User: How does a binder grip a surface of exposed strands, where backbone groups need hydrogen-bond partners and charged side chains lie among hydrophobic ones? My target is a DUF2541 family protein from Xanthomonadales, and my binder is a 93-residue minibinder.

Target: MNLKLSSLLATAVFAGALMVPSTSHADAERLLGSTRLAKVENDTDVIRFGKCRRGINAVQLRIERGQVEVEKLWVRYARGGVEYLPVADHIREGSHSRWIDLRGGERCVKAIGIIGDTELSLDQARVEVWGR

Starting binder: KKVKYVNLMMLSKIDEKIEDEVFAIIKEGLKKSDELGYDELIKEIIKKVESKMNAKIKEYEKEEDDDEVEIEVTFELKNGVRVSINFSDFKIN

In silico complex, binder last:
């Protein structure tokens, strides 16, 4: 009686805990927006979302058209904070950045600023922002 | 206050011809960014998109806070194409 329950309980409890971490990889990637960028004055491009994108733990840029050289990335959250992400990357057409973690997790992203040189594109860049 | 940043967000399936036409209207309108105030420039660009693309405004939202004025305009275009244009004077050091 106790032998079957205790062996199953001990193995299932701790084995289940070990197996559970292996199954937690399904953070759904979702498209937050596909955008073209026009700046007026400087080398900063801003992607502004009408409504903040909720529940975001990390972001990734995917370049579908043109190319972007990123010197710095910043994220603006709905609650007023701006986080600088020291990301230096040259993202070619059809490529993407790494996933960039956001401090605190589950943030509501209102805007993303790209500081860099987007003039490397022969066409104006189209940037997808993905979140997870 | 001046418009500093504009992004064109694709809300439907992408149609690159229509996308390029709208973006060209935005860029042409932005040539007056030093001459027109924030609201006036945006109204002119919206008017041009409406007339040249035969577009219908579906949504208009304006937000102001301490360090920026933001406007989002959502259009319905031909062939079920939907886009929004976001204007801001957002500043960061």
């Amino acid at each position: 009686m106790n032998l079957k329950l205790s062996s199953l309980l001990a193995t299932a409890v701790f084995a289940g805990a070990l197996m559970v971490p292996s199954t937690s990889h399904a953070d759904a990637e979702r498209l937050l927006g596909s955008t073209r960028l026009a700046k007026v004055e400087n080398d900063t491009d801003v992607i502004r979302f009408g409504k903040c994108r909720r529940g975001i733990n990390a972001v990734q840029l995917r370049i579908e058209r043109g190319q972007v050289e990123v010197e710095k990335l910043w994220v603006r959250y709905a609650r007023g904070g701006v986080e600088y992400l020291p990301v230096a990357d040259h993202i070619r057409e059809g490529s993407h950045s790494r996933w960039i973690d956001l401090r605190g997790g589950e943030r509501c992203v209102k805007a993303i600023g790209i500081i860099g040189d987007t003039e490397l594109s022969l066409d104006q860049a189209r940037v997808e922002v993905w979140g997870r | 206050k001046k418009v500093k940043y504009v992004n064109l967000m694709m809300l439907s399936k992408i149609d690159e011809k229509i996308e390029d036409e709208v973006f060209a209207i935005i860029k042409e309108g932005l040539k007056k960014s030093d001459e027109l105030g924030y609201d006036e420039l945006i109204k002119e660009i919206i008017k041009k998109v409406e007339s040249k693309m035969n577009a219908k405004i579906k949504e208009y939202e304006k937000e102001e806070d301490d360090d920026e004025v933001e406007i989002e305009v959502t259009f319905e275009l031909k062939n079920g194409v939907r886009v929004s244009i976001n204007f801001s004077d957002f500043k960061i050091n």

Model: It has to match backbone geometry, charge and shape together. Every structure and effect described here is computed rather than measured, with outcomes resting on a model's assessment of the interface. Each mutant is compared with the parent, meaning the best design so far.

User: What does F90P do, in the binder's C-terminal loop?

Model: It is predicted to be severely damaging. Binder F90 rests against target W74 and R76, whereas the mutant has no reliably placed complex. Proline removes the aromatic ring and restricts the backbone, and either could be responsible.

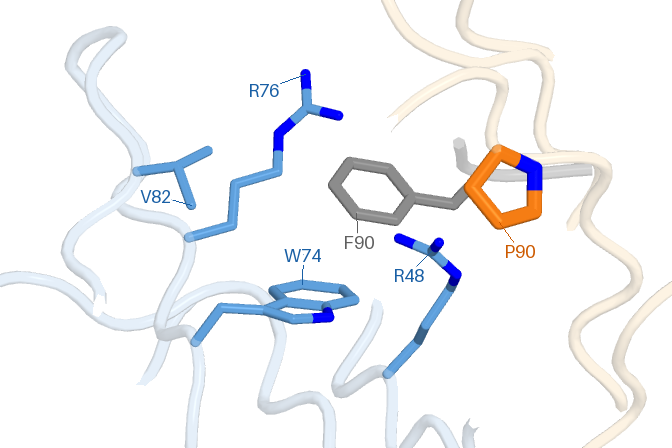
Binder F90P, with the old side chain gray, the new one orange, and target R48, W74, R76 and V82 blue. Each close-up shows one of several predicted models, with close polar atoms joined by dashes; some don't hold up in repeat predictions, and the text doesn't count them.

User: And I14Y, in the loop before the binder's first helix?

Model: The calculation strongly disfavors it. Binder I14 lies against target R126, and with tyrosine the binding arrangement becomes uncertain. The larger ring may not fit there.

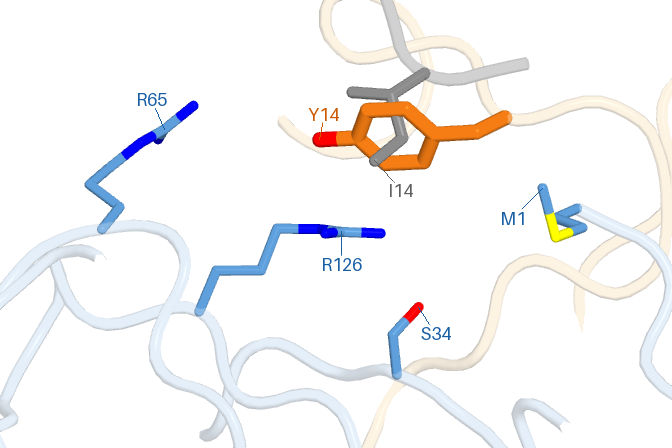
Binder I14Y with target S34, R65 and R126.

User: What about V3T with Y5D, around the start of the binder's first strand?

Model: The pair is predicted to be very damaging. Binder V3 only grazes target V40, while binder Y5 covers target V46. The mutant cannot be placed with confidence. Putting a charge beside valine is a plausible cost, but the replacements are not tested separately.

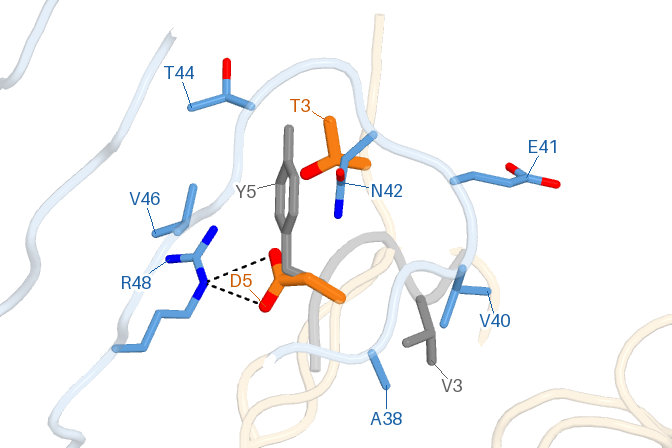
Binder V3T and Y5D with target V40, E41 and V46.

User: How does N7W fare, further along that strand?

Model: It is heavily disfavored. Binder N7 touches target I47 and hydrogen-bonds to target T35 and the backbone of R48. No dependable complex emerges with tryptophan, which is probably too bulky and cannot reproduce the small amide's bonds.

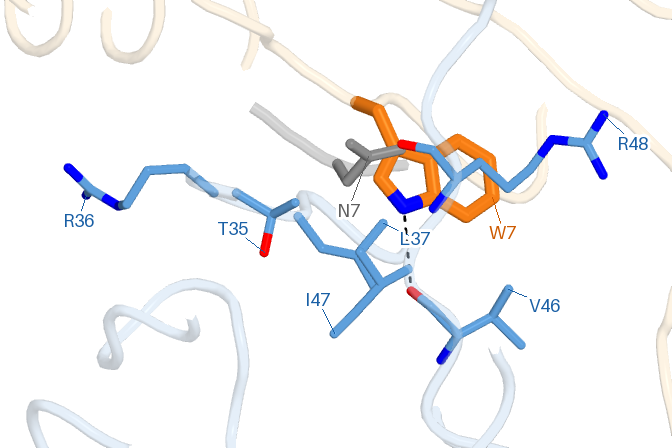
Binder N7W with target T35, I47 and R48.

User: Suppose Y5T is combined with F23V, in the first helix?

Model: That is predicted to be highly damaging. Binder T5 only brushes target V46 and R48, where tyrosine sits firmly on V46. Binder V23 keeps target R36 but loses the phenylalanine's contacts with L37 and A38. Binder N7 also leaves target I47, and binder N86 loses its bond to the target R48 backbone, although binder E68 gains a salt bridge to that arginine. Both smaller side chains seem to cover too little surface.

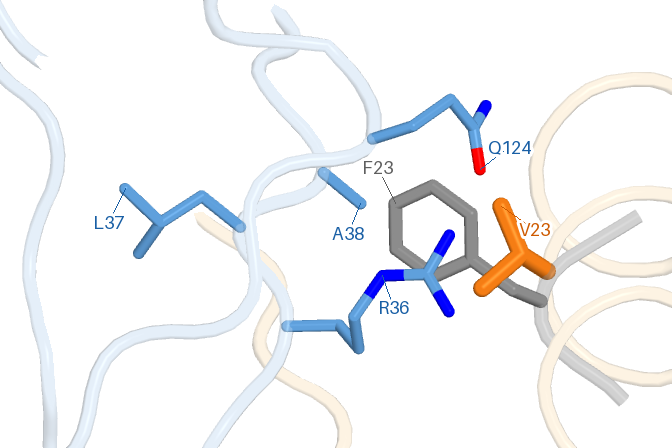
Binder F23V with target R36, L37 and A38.

User: What happens with K4M, on the first strand?

Model: The calculation disfavors it sharply. Binder K4 pairs with target V40 through a backbone hydrogen bond, and the mutant has no trustworthy placement. Methionine could make the same bond, so the contacts do not explain this result.

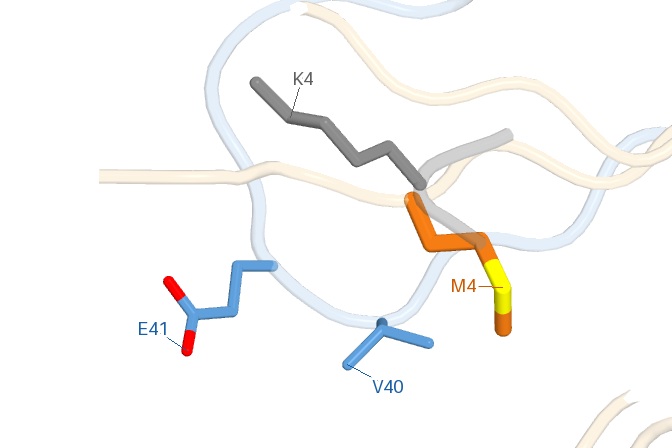
Binder K4M with target V40 and E41.

User: And L8F, on the same strand?

Model: L8F is predicted to be severely damaging. Binder L8 uses its backbone to bond with target T35 and R36. The mutant's position is unresolved, perhaps because the ring disturbs how the strand sits.

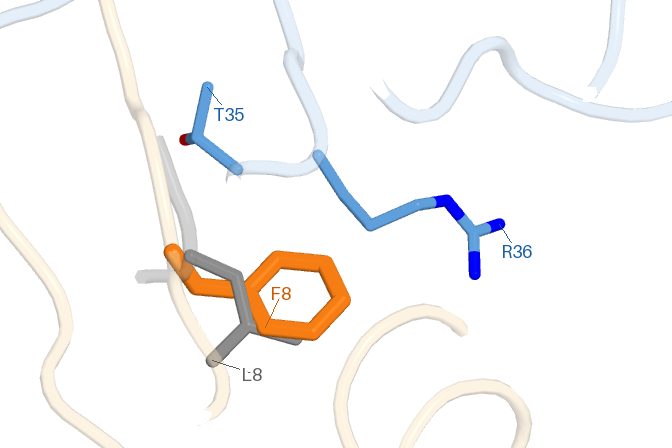
Binder L8F, overlaid on the parent's pose, with target T35 and R36.

User: What does E19Q do in the first helix?

Model: It is strongly disfavored. Binder E19 lies along target R36 and forms salt bridges with target R36 and R126. Glutamine gives no confident complex despite its similar size, which suggests that the negative charge matters.

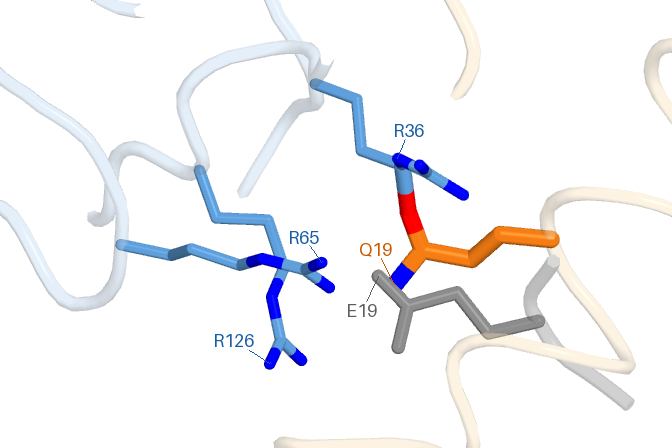
Binder E19Q with target R36, R65 and R126.

User: How about Y5L alone?

Model: It is predicted to be very damaging. Binder Y5 rests on target V46, and with leucine the docking becomes uncertain. Taken with the aspartate and threonine mutants, this suggests a need for tyrosine's broad ring or its hydroxyl, beyond simple hydrophobicity.

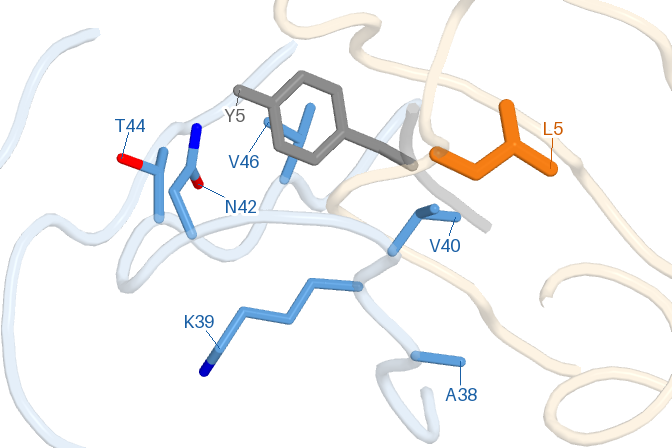
Binder Y5L, overlaid on the parent's pose, with target V40, T44 and V46.

User: What about E19Y with K27Q, both in the first helix?

Model: The calculation disfavors this mutant. Binder Y19 still leans on target R36 but forms neither salt bridge, and binder Q27 loses the lysine's faint contact with target Q124. The binder shifts, so that its S12, K13 and I14 meet target S34, E64 and T35, respectively. Meanwhile, binder Y5 leaves target V46, and backbone bonds to target R36 and A38 break. The new contacts apparently fail to repay those losses.

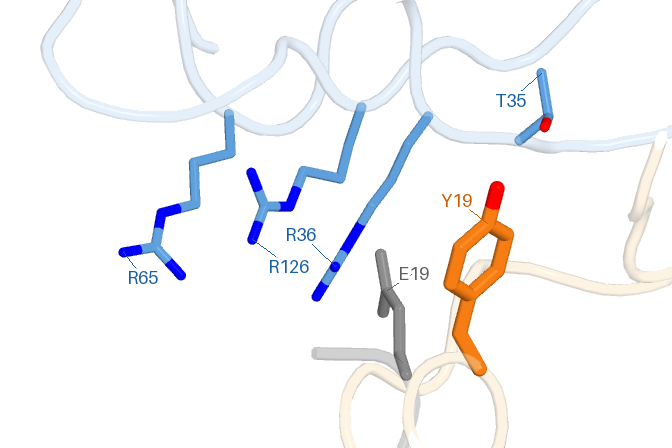
Binder E19Y with target R36, R65 and R126.

User: And E16Q with D20N, in that helix?

Model: Together they are predicted to be highly damaging. Binder E16 forms a salt bridge with target R126, and binder D20 with target R36 and R65. With neutral amides, no reliable arrangement appears. Lost charge pairing is the likely cause, though each replacement's share is unknown.

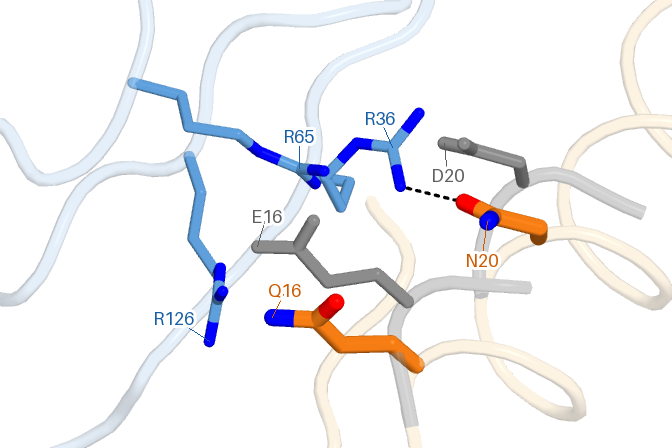
Binder E16Q and D20N with target R36, R65 and R126.

User: What does I92T do, near the binder's C terminus?

Model: It is disfavored by a wide margin. Binder I92 nestles against target W74, V82 and Y84, whereas threonine touches target T44 instead. Binder F90 also loses target R76, while binder E68 gains a salt bridge to target R48. The smaller, polar side chain appears poorly suited to that hydrophobic patch.

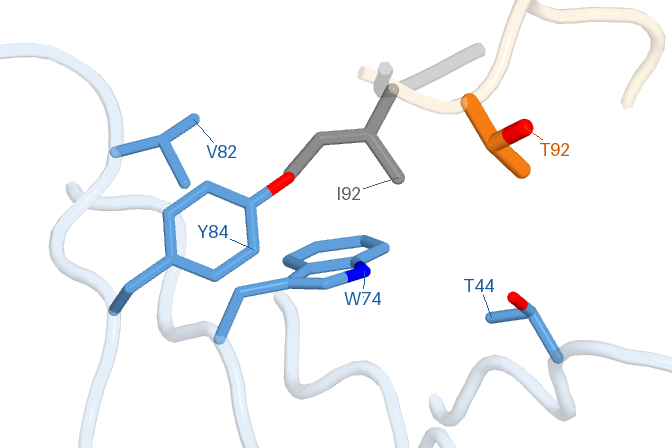
Binder I92T with target T44, W74, V82 and Y84.

User: How does M9W fare on the first strand?

Model: It is predicted to be severely damaging. Binder M9 fits against target G33, S34, T35 and F49. Tryptophan gives up target G33, adds I47 and R48, and bonds to the R48 backbone. However, the binder shifts, and its V6, N7 and L8 lose hydrogen bonds to the target backbone. The extra bulk seems to come at the expense of strand pairing.

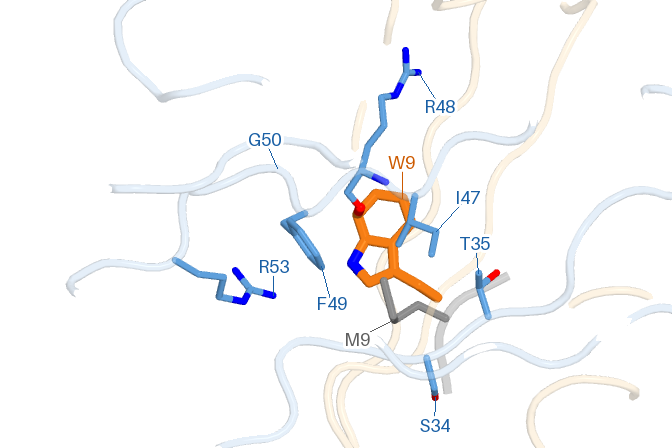
Binder M9W with target S34, T35, I47, R48 and F49.

User: What about I26L in the first helix, with F90I in the terminal loop?

Model: This pair is predicted to be advantageous, and the mutant becomes the parent. Binder L26 settles against target A38, which isoleucine only skims, and binder I90 keeps the contacts with target W74 and R76. Binder Y5 gains target V40 and E41, and binder V6 packs against target A38, while binder L30 leaves target V40. Closer packing around the strand may explain the gain, but neither replacement can take sole credit.

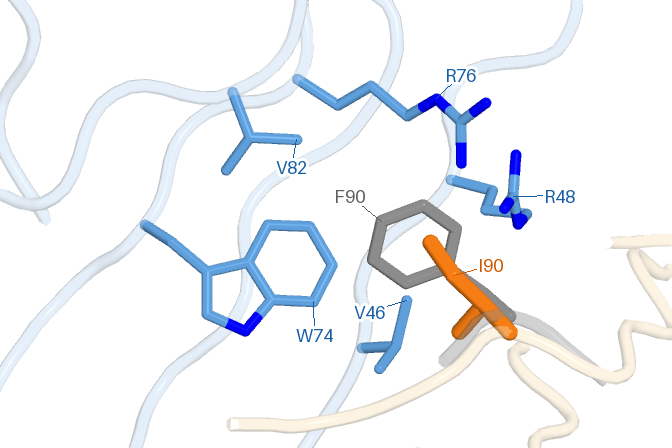
Binder F90I with target R48, W74 and R76.

User: And N7Q with D65Q, on the first and second strands?

Model: The calculation strongly disfavors them. Binder N7 bonds to target T35 and the R48 backbone, while binder D65 has no lasting target contact. The mutant cannot be docked confidently. Glutamine may be too long for position 7, in line with the tryptophan result, though D65Q could contribute.

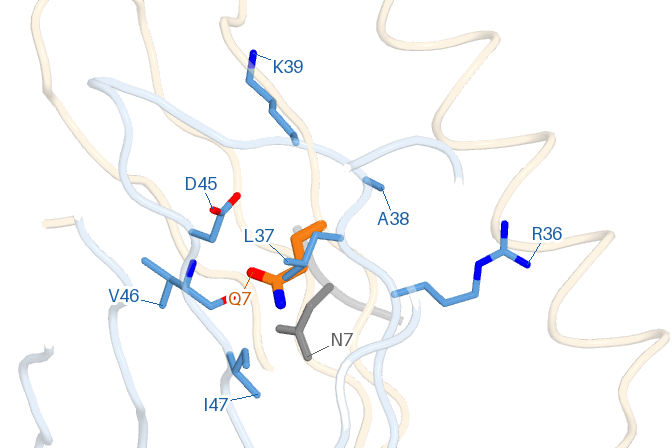
Binder N7Q, overlaid on the parent's pose, with target L37, V46 and I47.

User: What does E68F do, on the third strand?

Model: It is favored by the calculation and is carried forward. In the parent, binder E68 forms salt bridges with target R48 and R76, yet phenylalanine makes no stable target contact. Elsewhere, binder Y5 bonds to the backbone of target E41, the binder I90 backbone bonds to target R48, and binder K91 meets target T44. Binder M9 loses target S34, and binder I90 loses target R76. The benefit may be indirect, since the contacts at position 68 do not explain it.

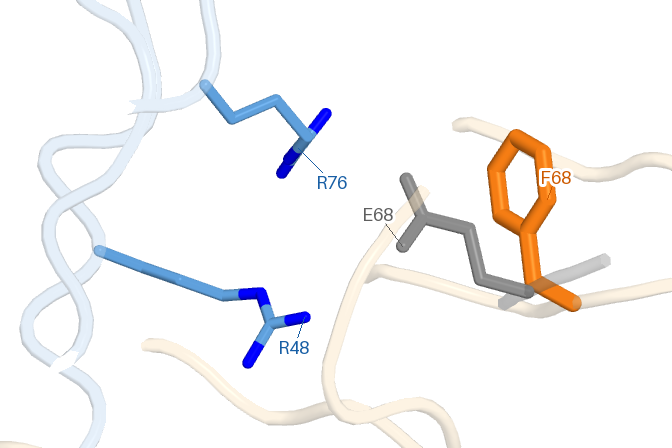
Binder E68F with target R48 and R76.

User: Which design comes out best overall?

Model: The one carrying I26L, E68F and F90I is strongly favored over the start and has a confidently predicted interface.

Final binder: KKVKYVNLMMLSKIDEKIEDEVFAILKEGLKKSDELGYDELIKEIIKKVESKMNAKIKEYEKEEDDDFVEIEVTFELKNGVRVSINFSDIKIN

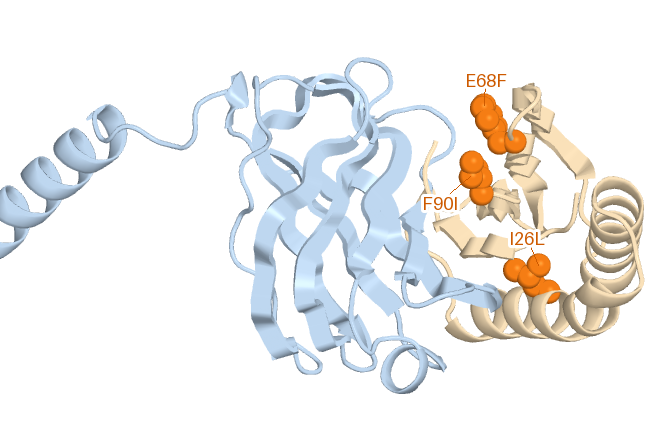
The whole final complex, with the target pale blue, the binder pale orange, and side chains that differ from the start as orange spheres.

User: So what does this target want from a binder?

Model: The predictions favor a binder strand whose positions 6, 8 and 10 pair with the target backbone from S34 to K39. On that strand they prefer lysine at 4, tyrosine at 5, a short hydrogen-bonding asparagine at 7, and leucine and methionine over aromatic rings at 8 and 9.

On the helix, they favor acids at binder 16, 19 and 20 facing target R36 and R126, with hydrophobic F23 and L26 covering target A38. In the terminal loop, they favor isoleucine at binder 92 against target W74 and V82, and accept phenylalanine or isoleucine at 90. The evidence for positions 16, 20, 23 and 26, and for isoleucine at 90, comes from paired replacements. At binder 68, phenylalanine is preferred to glutamate, so not every modelled salt bridge needs keeping.

The predictions argue against neutralizing the helix acids, crowding the paired strand, shrinking binder Y5 or F23, and placing proline at 90 or a small polar side chain at 92.